The target is an Imm8 family immunity protein from Achromobacter, possibly a single domain of it: MKVLALKYLGFGNESLNSFAPDHPKNFCLWLDLSIGFLDEDDGDFFQVGICTPTWLAHQVSIRQVVVPRNLLIVEEFCFDVIKKKIEEIIMQSARDSGAESMAALSRYFSWEFDI

The starting design is an antibody Fv, numbered sequentially along each chain: VH: QVQLQESGPGLVKPSETLSLTCTVSGGSIDEYETEWGWIRQPPGKGLEWIGSIFSTGQKFYNPSLKSRVTISVDTSKNQFSLKMNSMTAADTAVYYCARLITWLDLRFLLFLNEVDHYWGQGTLVTVSS VL: QSALTQPPSVSGAPGQRVAISCTGSSALIGRRRWTHWYQQLPRTAPKLLIYGNDLRPSGVPDRFSGSQSGTSASLVITGLQPEDEADYFCQSYEVRSRYYVFGTGTKVTVL

The predicted pose of the binder on its target:
């Protein structure tokens, strides 16, 4: 079984280490991921939304129905918690083939080649 | 109904810093995941996106301008701002603030036939001695 | 840097159909990529005309329509009217770099 690795985690041109939302319990951030095999330099591009229940409830109150895709829901912004969970998902998504691994990742993260 | 209004100097000297503010009225800048942007248009030419900021503080910049641009938001004043350093004559343009249609609006909220989109009237900024 | 290319100008007589193309890379136009169209009358701010490839905001006449095929988007104006004489810009979003790209612009002239 090949080893998947997180090659990059950030958002836009900003380092995630230096950024925190103004309202750590009421936000939605879309993170950029590069995920690929440990023995390769390249990875595929993915995105995932990190949001809080308060933010999501507000969206529902405005729009009546929200069809959420590729969201991780957290009570509060914490970089280490978010990164750890992303890495756990990546590790659990490893399969025997590259195609199967990317399909497994696509259950959680928006993959740039999503079918 | 949401309205955007640019404010700032119409004349900037070469090498100095442009500072513009966009005031949002009739709605709140920070209640949703929304993207607020600056776009410019040199006289007789096309539109160029300068950069954007989300109400959460996330920032995105045109790579060709990134080294001299800063965008910020002040939610207490319902405003967002543009600073652009080292102005030259090539930076003479009409500057617009706008609420942008985001990729997320279409992808995340697929059933909307309404999309929030607003542009200010624009303000001419001339760079001249 | 990615670019969106449009013809510099198109023209038509009143009542005719004109089409404006917008071409770019698959990073800008294609599956799960959305193109928007703006109309800009002289000395005014751009006005949203089409969003999400083919959706019209309230108040835009149905003689304006948009479509996408391959790495090309198209704006079609049927029943061309004198007030349609304006500049038209397509706009896309580069997902990996998270930035907005406007097309080169097309001047529509009504003969």

At the outset, the Fv has no reliable placement on the target. All structures and outcomes here are computed predictions, and none has been measured.

## Mutant 1

With heavy D30->E/F108->Y and light R32->G, predicted affinity increases. Heavy Y108, in CDR-H3, grazes target W30, V67 and R69, while light G32, in CDR-L1, lies at the edge of target E112, F113 and I115. Heavy E30, in CDR-H1, finds no lasting partner. Without an earlier pose to compare, no single substitution can be credited. This mutant becomes the parent sequence.

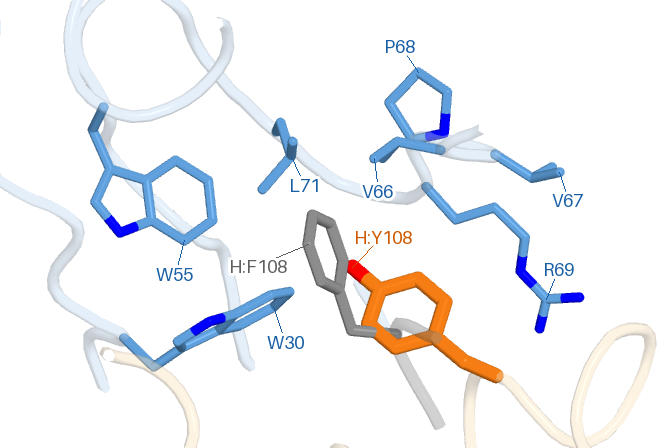
Heavy F108->Y near target W30, V67 and R69, with the old side chain gray, the new one orange and target residues blue. Dashes in these pictures mark polar contacts in a single prediction; some don't hold up in repeat predictions, and the text doesn't count them.

## Mutant 2

Heavy E33->Q leaves the prediction about level. Removing this CDR-H1 charge trades packing against target W55 for packing against target W30. Neighboring loop residues pick up target Q59 and I62, while heavy R107 stops packing on target S110. These changes may offset one another, and heavy E33 stays.

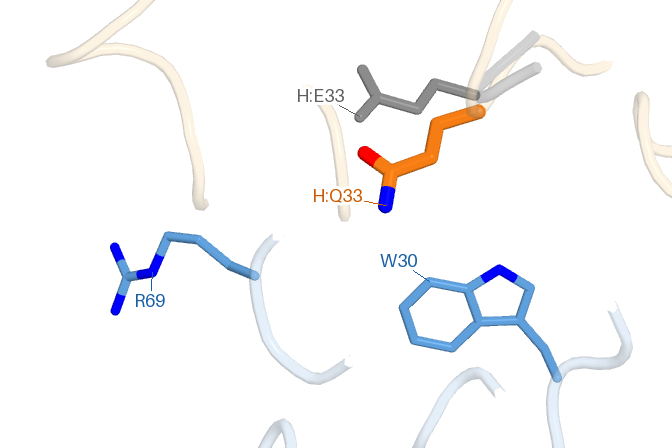
Heavy E33->Q with target W30 and R69, the old binder overlaid on the new pose.

## Mutant 3

Heavy R107->K together with light V95->I comes out ahead in the prediction. In CDR-H3, the lysine keeps arginine's hydrogen bond to target S110 and adds bonds to the backbone of target W111 and D114, whose carbonyls may suit a compact ammonium group. In CDR-L3, the longer isoleucine rests against target Q47, which valine only brushed. Heavy Y108 also gains a hydrogen bond to target N70, and heavy K66 a salt bridge to target E14. Either substitution could be responsible, and both enter the parent sequence.

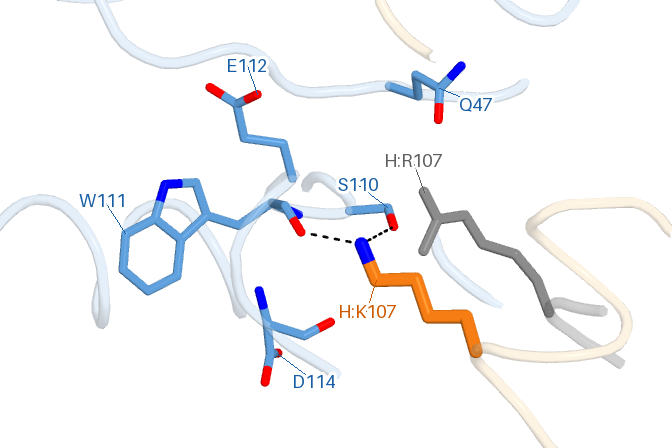
Heavy R107->K among target S110, W111 and D114.

## Mutant 4

Predicted affinity rises with heavy S55->N. Serine at this CDR-H2 position had no persistent contact, whereas asparagine just reaches target C28, W30 and W55. Heavy E33 also settles against target W30. The extra reach of a small polar side chain plausibly helps, and heavy N55 is carried forward.

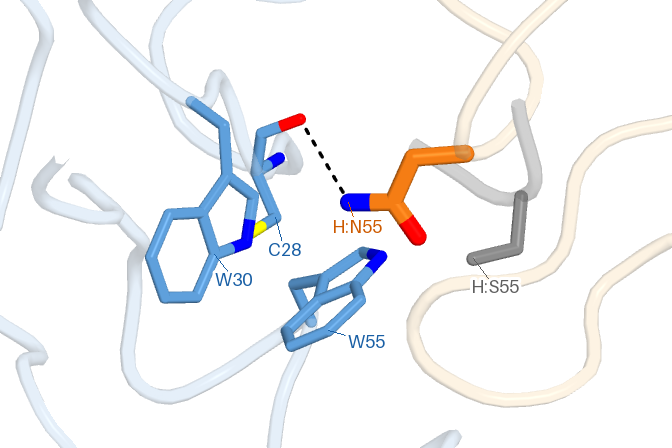
Heavy S55->N beside target C28, W30 and W55.

## Mutant 5

The pair heavy S28->W/F111->D finishes ahead in the prediction. In CDR-H1, tryptophan lays a broad nonpolar face on the target's helical I62, which serine scarcely reached. In CDR-H3, aspartate gives up phenylalanine's glancing contact with target R69 and makes no stable replacement. The new packing is the visible gain, but this comparison cannot separate the substitutions. Both join the parent sequence.

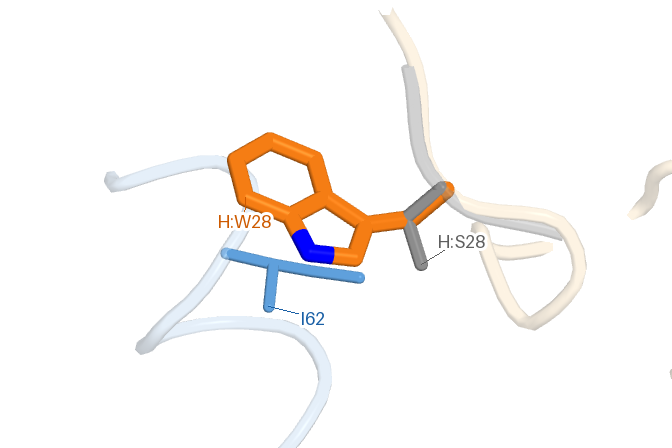
Heavy S28->W next to target I62.

## Mutant 6

Heavy W28->S/D111->Q with light R31->P falls far behind in the prediction. Serine loses target I62, and proline in CDR-L1 keeps only a trace of arginine's packing on target F113. Heavy E31 loses its salt bridge to target R63, and heavy Y32 leaves target V66. Heavy Q111 packs against target V67 and bonds to its backbone, apparently without compensating. The parent sequence stands.

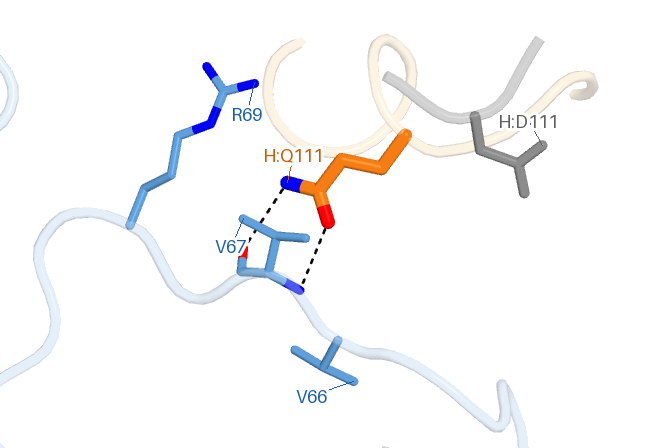
Heavy D111->Q with target V66, V67 and R69, the old binder overlaid on the new pose.

## Mutant 7

For heavy D111->Q and light R31->P, predicted affinity decreases sharply. Proline again only skims target F113, and glutamine now has no regular partner. Heavy W28 is present but slips off target I62, while heavy T56 gains contact with target C28. Reverting the tryptophan is therefore not needed for a large loss. Neither substitution is kept.

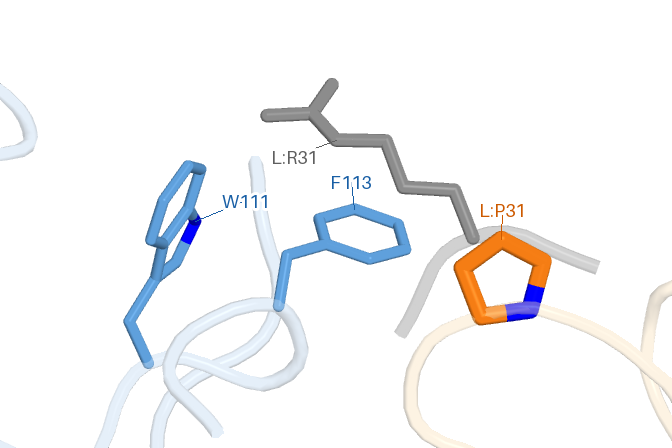
Light R31->P beside target W111 and F113.

## Mutant 8

Light W34->Y/R96->V produces a large drop in predicted affinity. The smaller ring in CDR-L1 hardly reaches target I115, where tryptophan packed. Valine in CDR-L3 preserves packing on target F45 but cannot replace arginine's salt bridge to target E112. Heavy W28 and E30 also lose contacts with target H58, Q59 and I62. Lost bulk and lost charge are both plausible causes, and the pair is discarded.

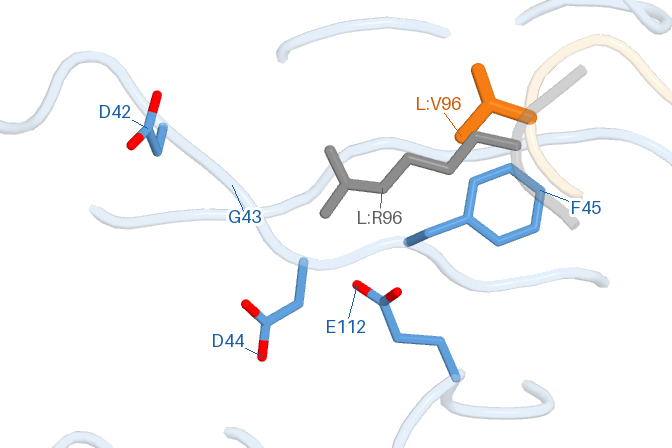
Light R96->V near target F45 and E112.

## Mutant 9

The prediction is essentially unchanged by heavy Y32->F. This CDR-H1 ring still packs against target W55, Q59, R63 and V66, and its backbone still bonds to target Q59, so the hydroxyl seems dispensable. Elsewhere, light R96 gains a bond to the backbone of target G43, and heavy N55 leaves target C28. The parent sequence retains tyrosine.

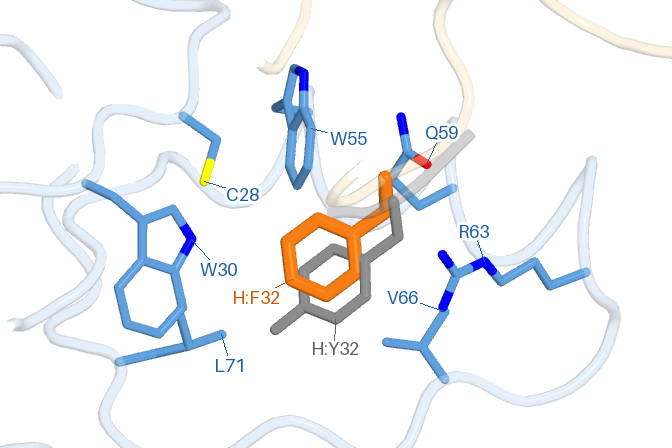
Heavy Y32->F among target W55, Q59, R63 and V66.

## Mutant 10

Light G32->Y ends up well behind in the prediction. Tyrosine packs against target F113 and I115, which glycine merely bordered, but heavy W28 loses target I62 and heavy E31 loses target R63. Bulk here may displace the Fv, or CDR-L1 may need glycine's backbone freedom. Glycine stays.

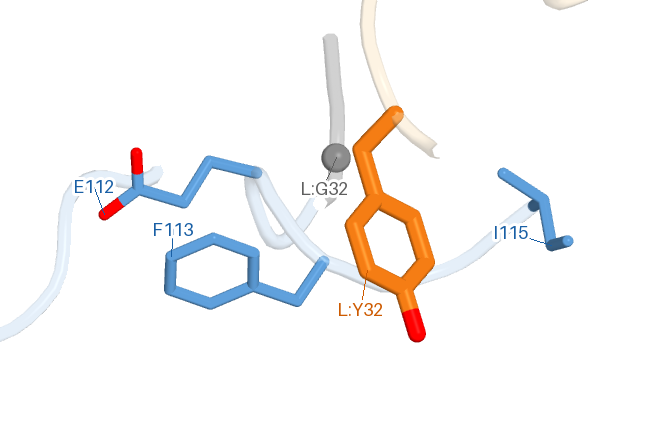
Light G32->Y beside target E112, F113 and I115.

## Mutant 11

On its own, heavy D111->Q lowers predicted affinity steeply. Glutamine brushes target V67 and R69, where aspartate held no contact, so local contacts do not explain the drop. Farther away, heavy W28 leaves target I62 and heavy E30 loses its hydrogen bonds to target H58 and Q59. Aspartate might attract target R69 from a distance or help shape CDR-H3, and it is retained. This substitution alone could account for mutants 6 and 7, leaving the effect of light R31->P unresolved.

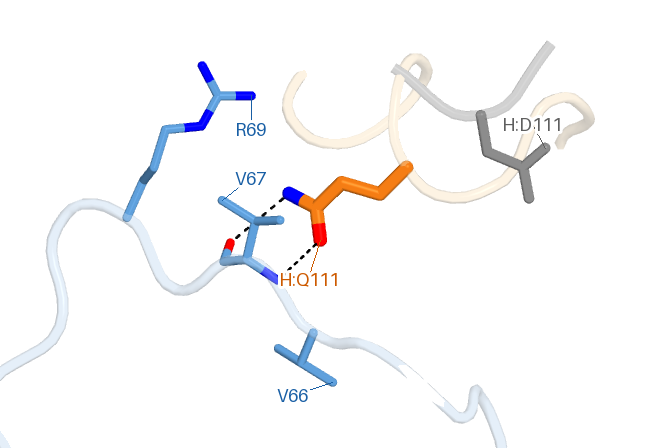
Heavy D111->Q with target V66, V67 and R69, the old binder overlaid on the new pose.

## Mutant 12

Heavy N55->V comes out behind in the prediction. Asparagine packs against target C28 in the parent sequence, while valine, like the original serine, holds no contact. CDR-H1 rearranges too, with heavy E31 and Y32 taking over target I62 from heavy W28. Both alternatives may be too short, although mutant 9 lost the target C28 contact without evident cost. Asparagine remains.

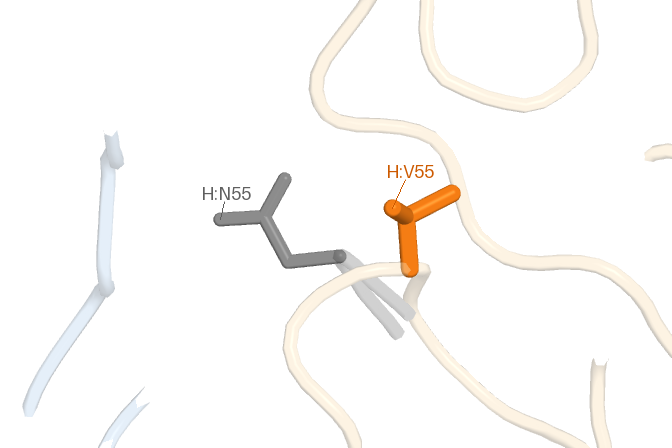
Heavy N55->V, with the old binder overlaid on the new pose and no target residue close enough to draw.

## Mutant 13

Predicted affinity falls substantially with heavy Q58->N and light I95->V. In CDR-H2, glutamine packed against target F11, L29 and W30 and bonded to the backbone of target W30. The shorter asparagine exchanges all of this for target F19. Light V95 rests on target F45 instead of Q47, and heavy W28 and E30 again lose contacts. Reach probably matters, but the two shortenings cannot be judged separately. Neither is adopted.

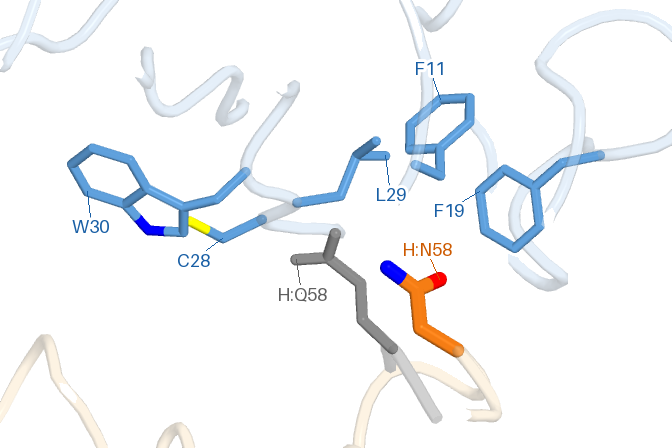
Heavy Q58->N near target F11, F19, L29 and W30.

## Mutant 14

Heavy W103->Y/D111->Q with light Y100->F trails far behind in the prediction. The pose shifts. In CDR-H3, tyrosine keeps target Q47 but loses target W30, whereas the larger tryptophan spanned both. Heavy 111 and light 100, in CDR-L3, lack consistent contacts before and after. Since heavy D111->Q is costly alone, the aromatic substitutions cannot be assigned the loss. The parent sequence is unchanged.

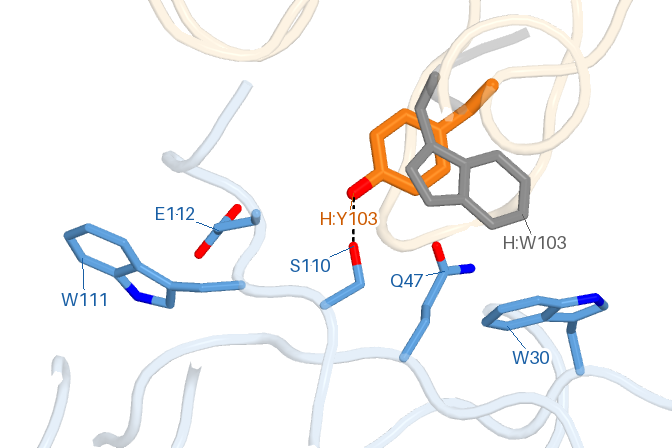
Heavy W103->Y beside target W30 and Q47.

## Mutant 15

With heavy Y32->L/L104->P, predicted affinity decreases greatly. Leucine keeps most of tyrosine's contacts but misses target V66, which phenylalanine also reached. Proline loses heavy L104's packing on target W30 and may constrain the CDR-H3 backbone. Heavy W28 and E31 also release target I62 and R63. Either substitution could be the cause, and both are dropped.

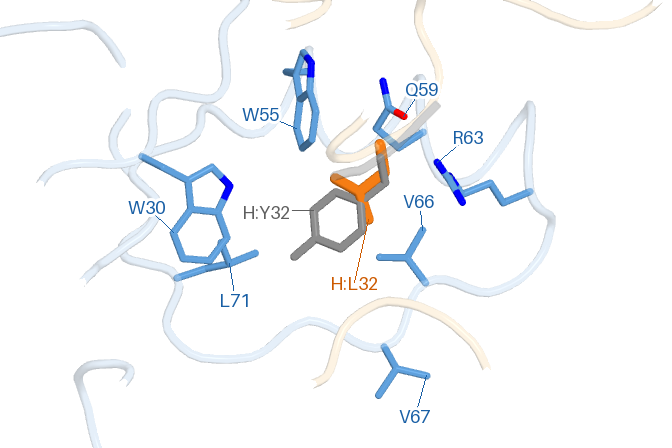
Heavy Y32->L among target W55, Q59, R63 and V66.

## The best design

Mutant 5 is the best overall, carrying heavy S28->W/D30->E/S55->N/R107->K/F108->Y/F111->D and light R32->G/V95->I. It is far ahead of the start in the prediction, with a moderately confident interface.

Its sequence is: VH: QVQLQESGPGLVKPSETLSLTCTVSGGWIEEYETEWGWIRQPPGKGLEWIGSIFNTGQKFYNPSLKSRVTISVDTSKNQFSLKMNSMTAADTAVYYCARLITWLDLKYLLDLNEVDHYWGQGTLVTVSS VL: QSALTQPPSVSGAPGQRVAISCTGSSALIGRGRWTHWYQQLPRTAPKLLIYGNDLRPSGVPDRFSGSQSGTSASLVITGLQPEDEADYFCQSYEIRSRYYVFGTGTKVTVL

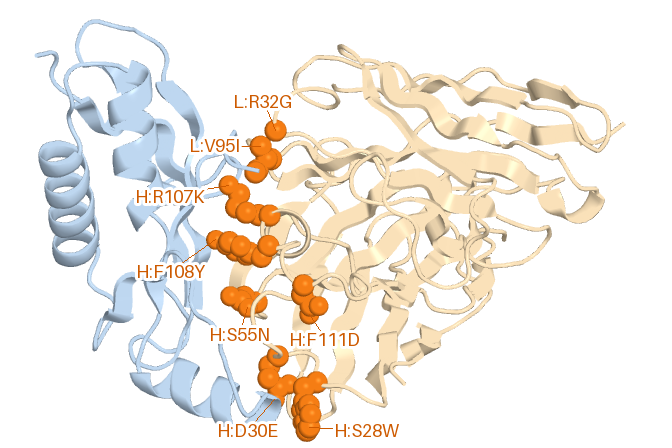
The whole final complex, with the target pale blue, the binder pale orange and side chains that differ from the start as orange spheres.

## What the predictions favor

Along the target's helical surface, the predictions favor a large nonpolar face at heavy 28 for I62, glutamates at heavy 30 and 31 for H58 and R63, and tyrosine or phenylalanine at heavy 32. Many weaker mutants lose CDR-H1 contacts even when substituted elsewhere, so these may reflect the fit of the whole pose.

Around target W30, they favor aromatic and aliphatic packing from heavy F54, W103 and L104, with amides at heavy 55 and 58. Light I95 covers target Q47, light R98 pairs with target D32, and heavy Y108 bonds to target N70.

The target loop from S110 to I115 suits positive and bulky partners: heavy K107 for its backbone, light R33 and R96 for E112, and light R31 and W34 for F113 and I115. Many of these preferences rest on modelled contacts or combined substitutions.

The clearest things to avoid, each tested alone, are tyrosine at light 32, valine at heavy 55 and glutamine at heavy 111. Light G32 and heavy D111 hardly engage the target, yet the predictions favor both over larger replacements that touch it more.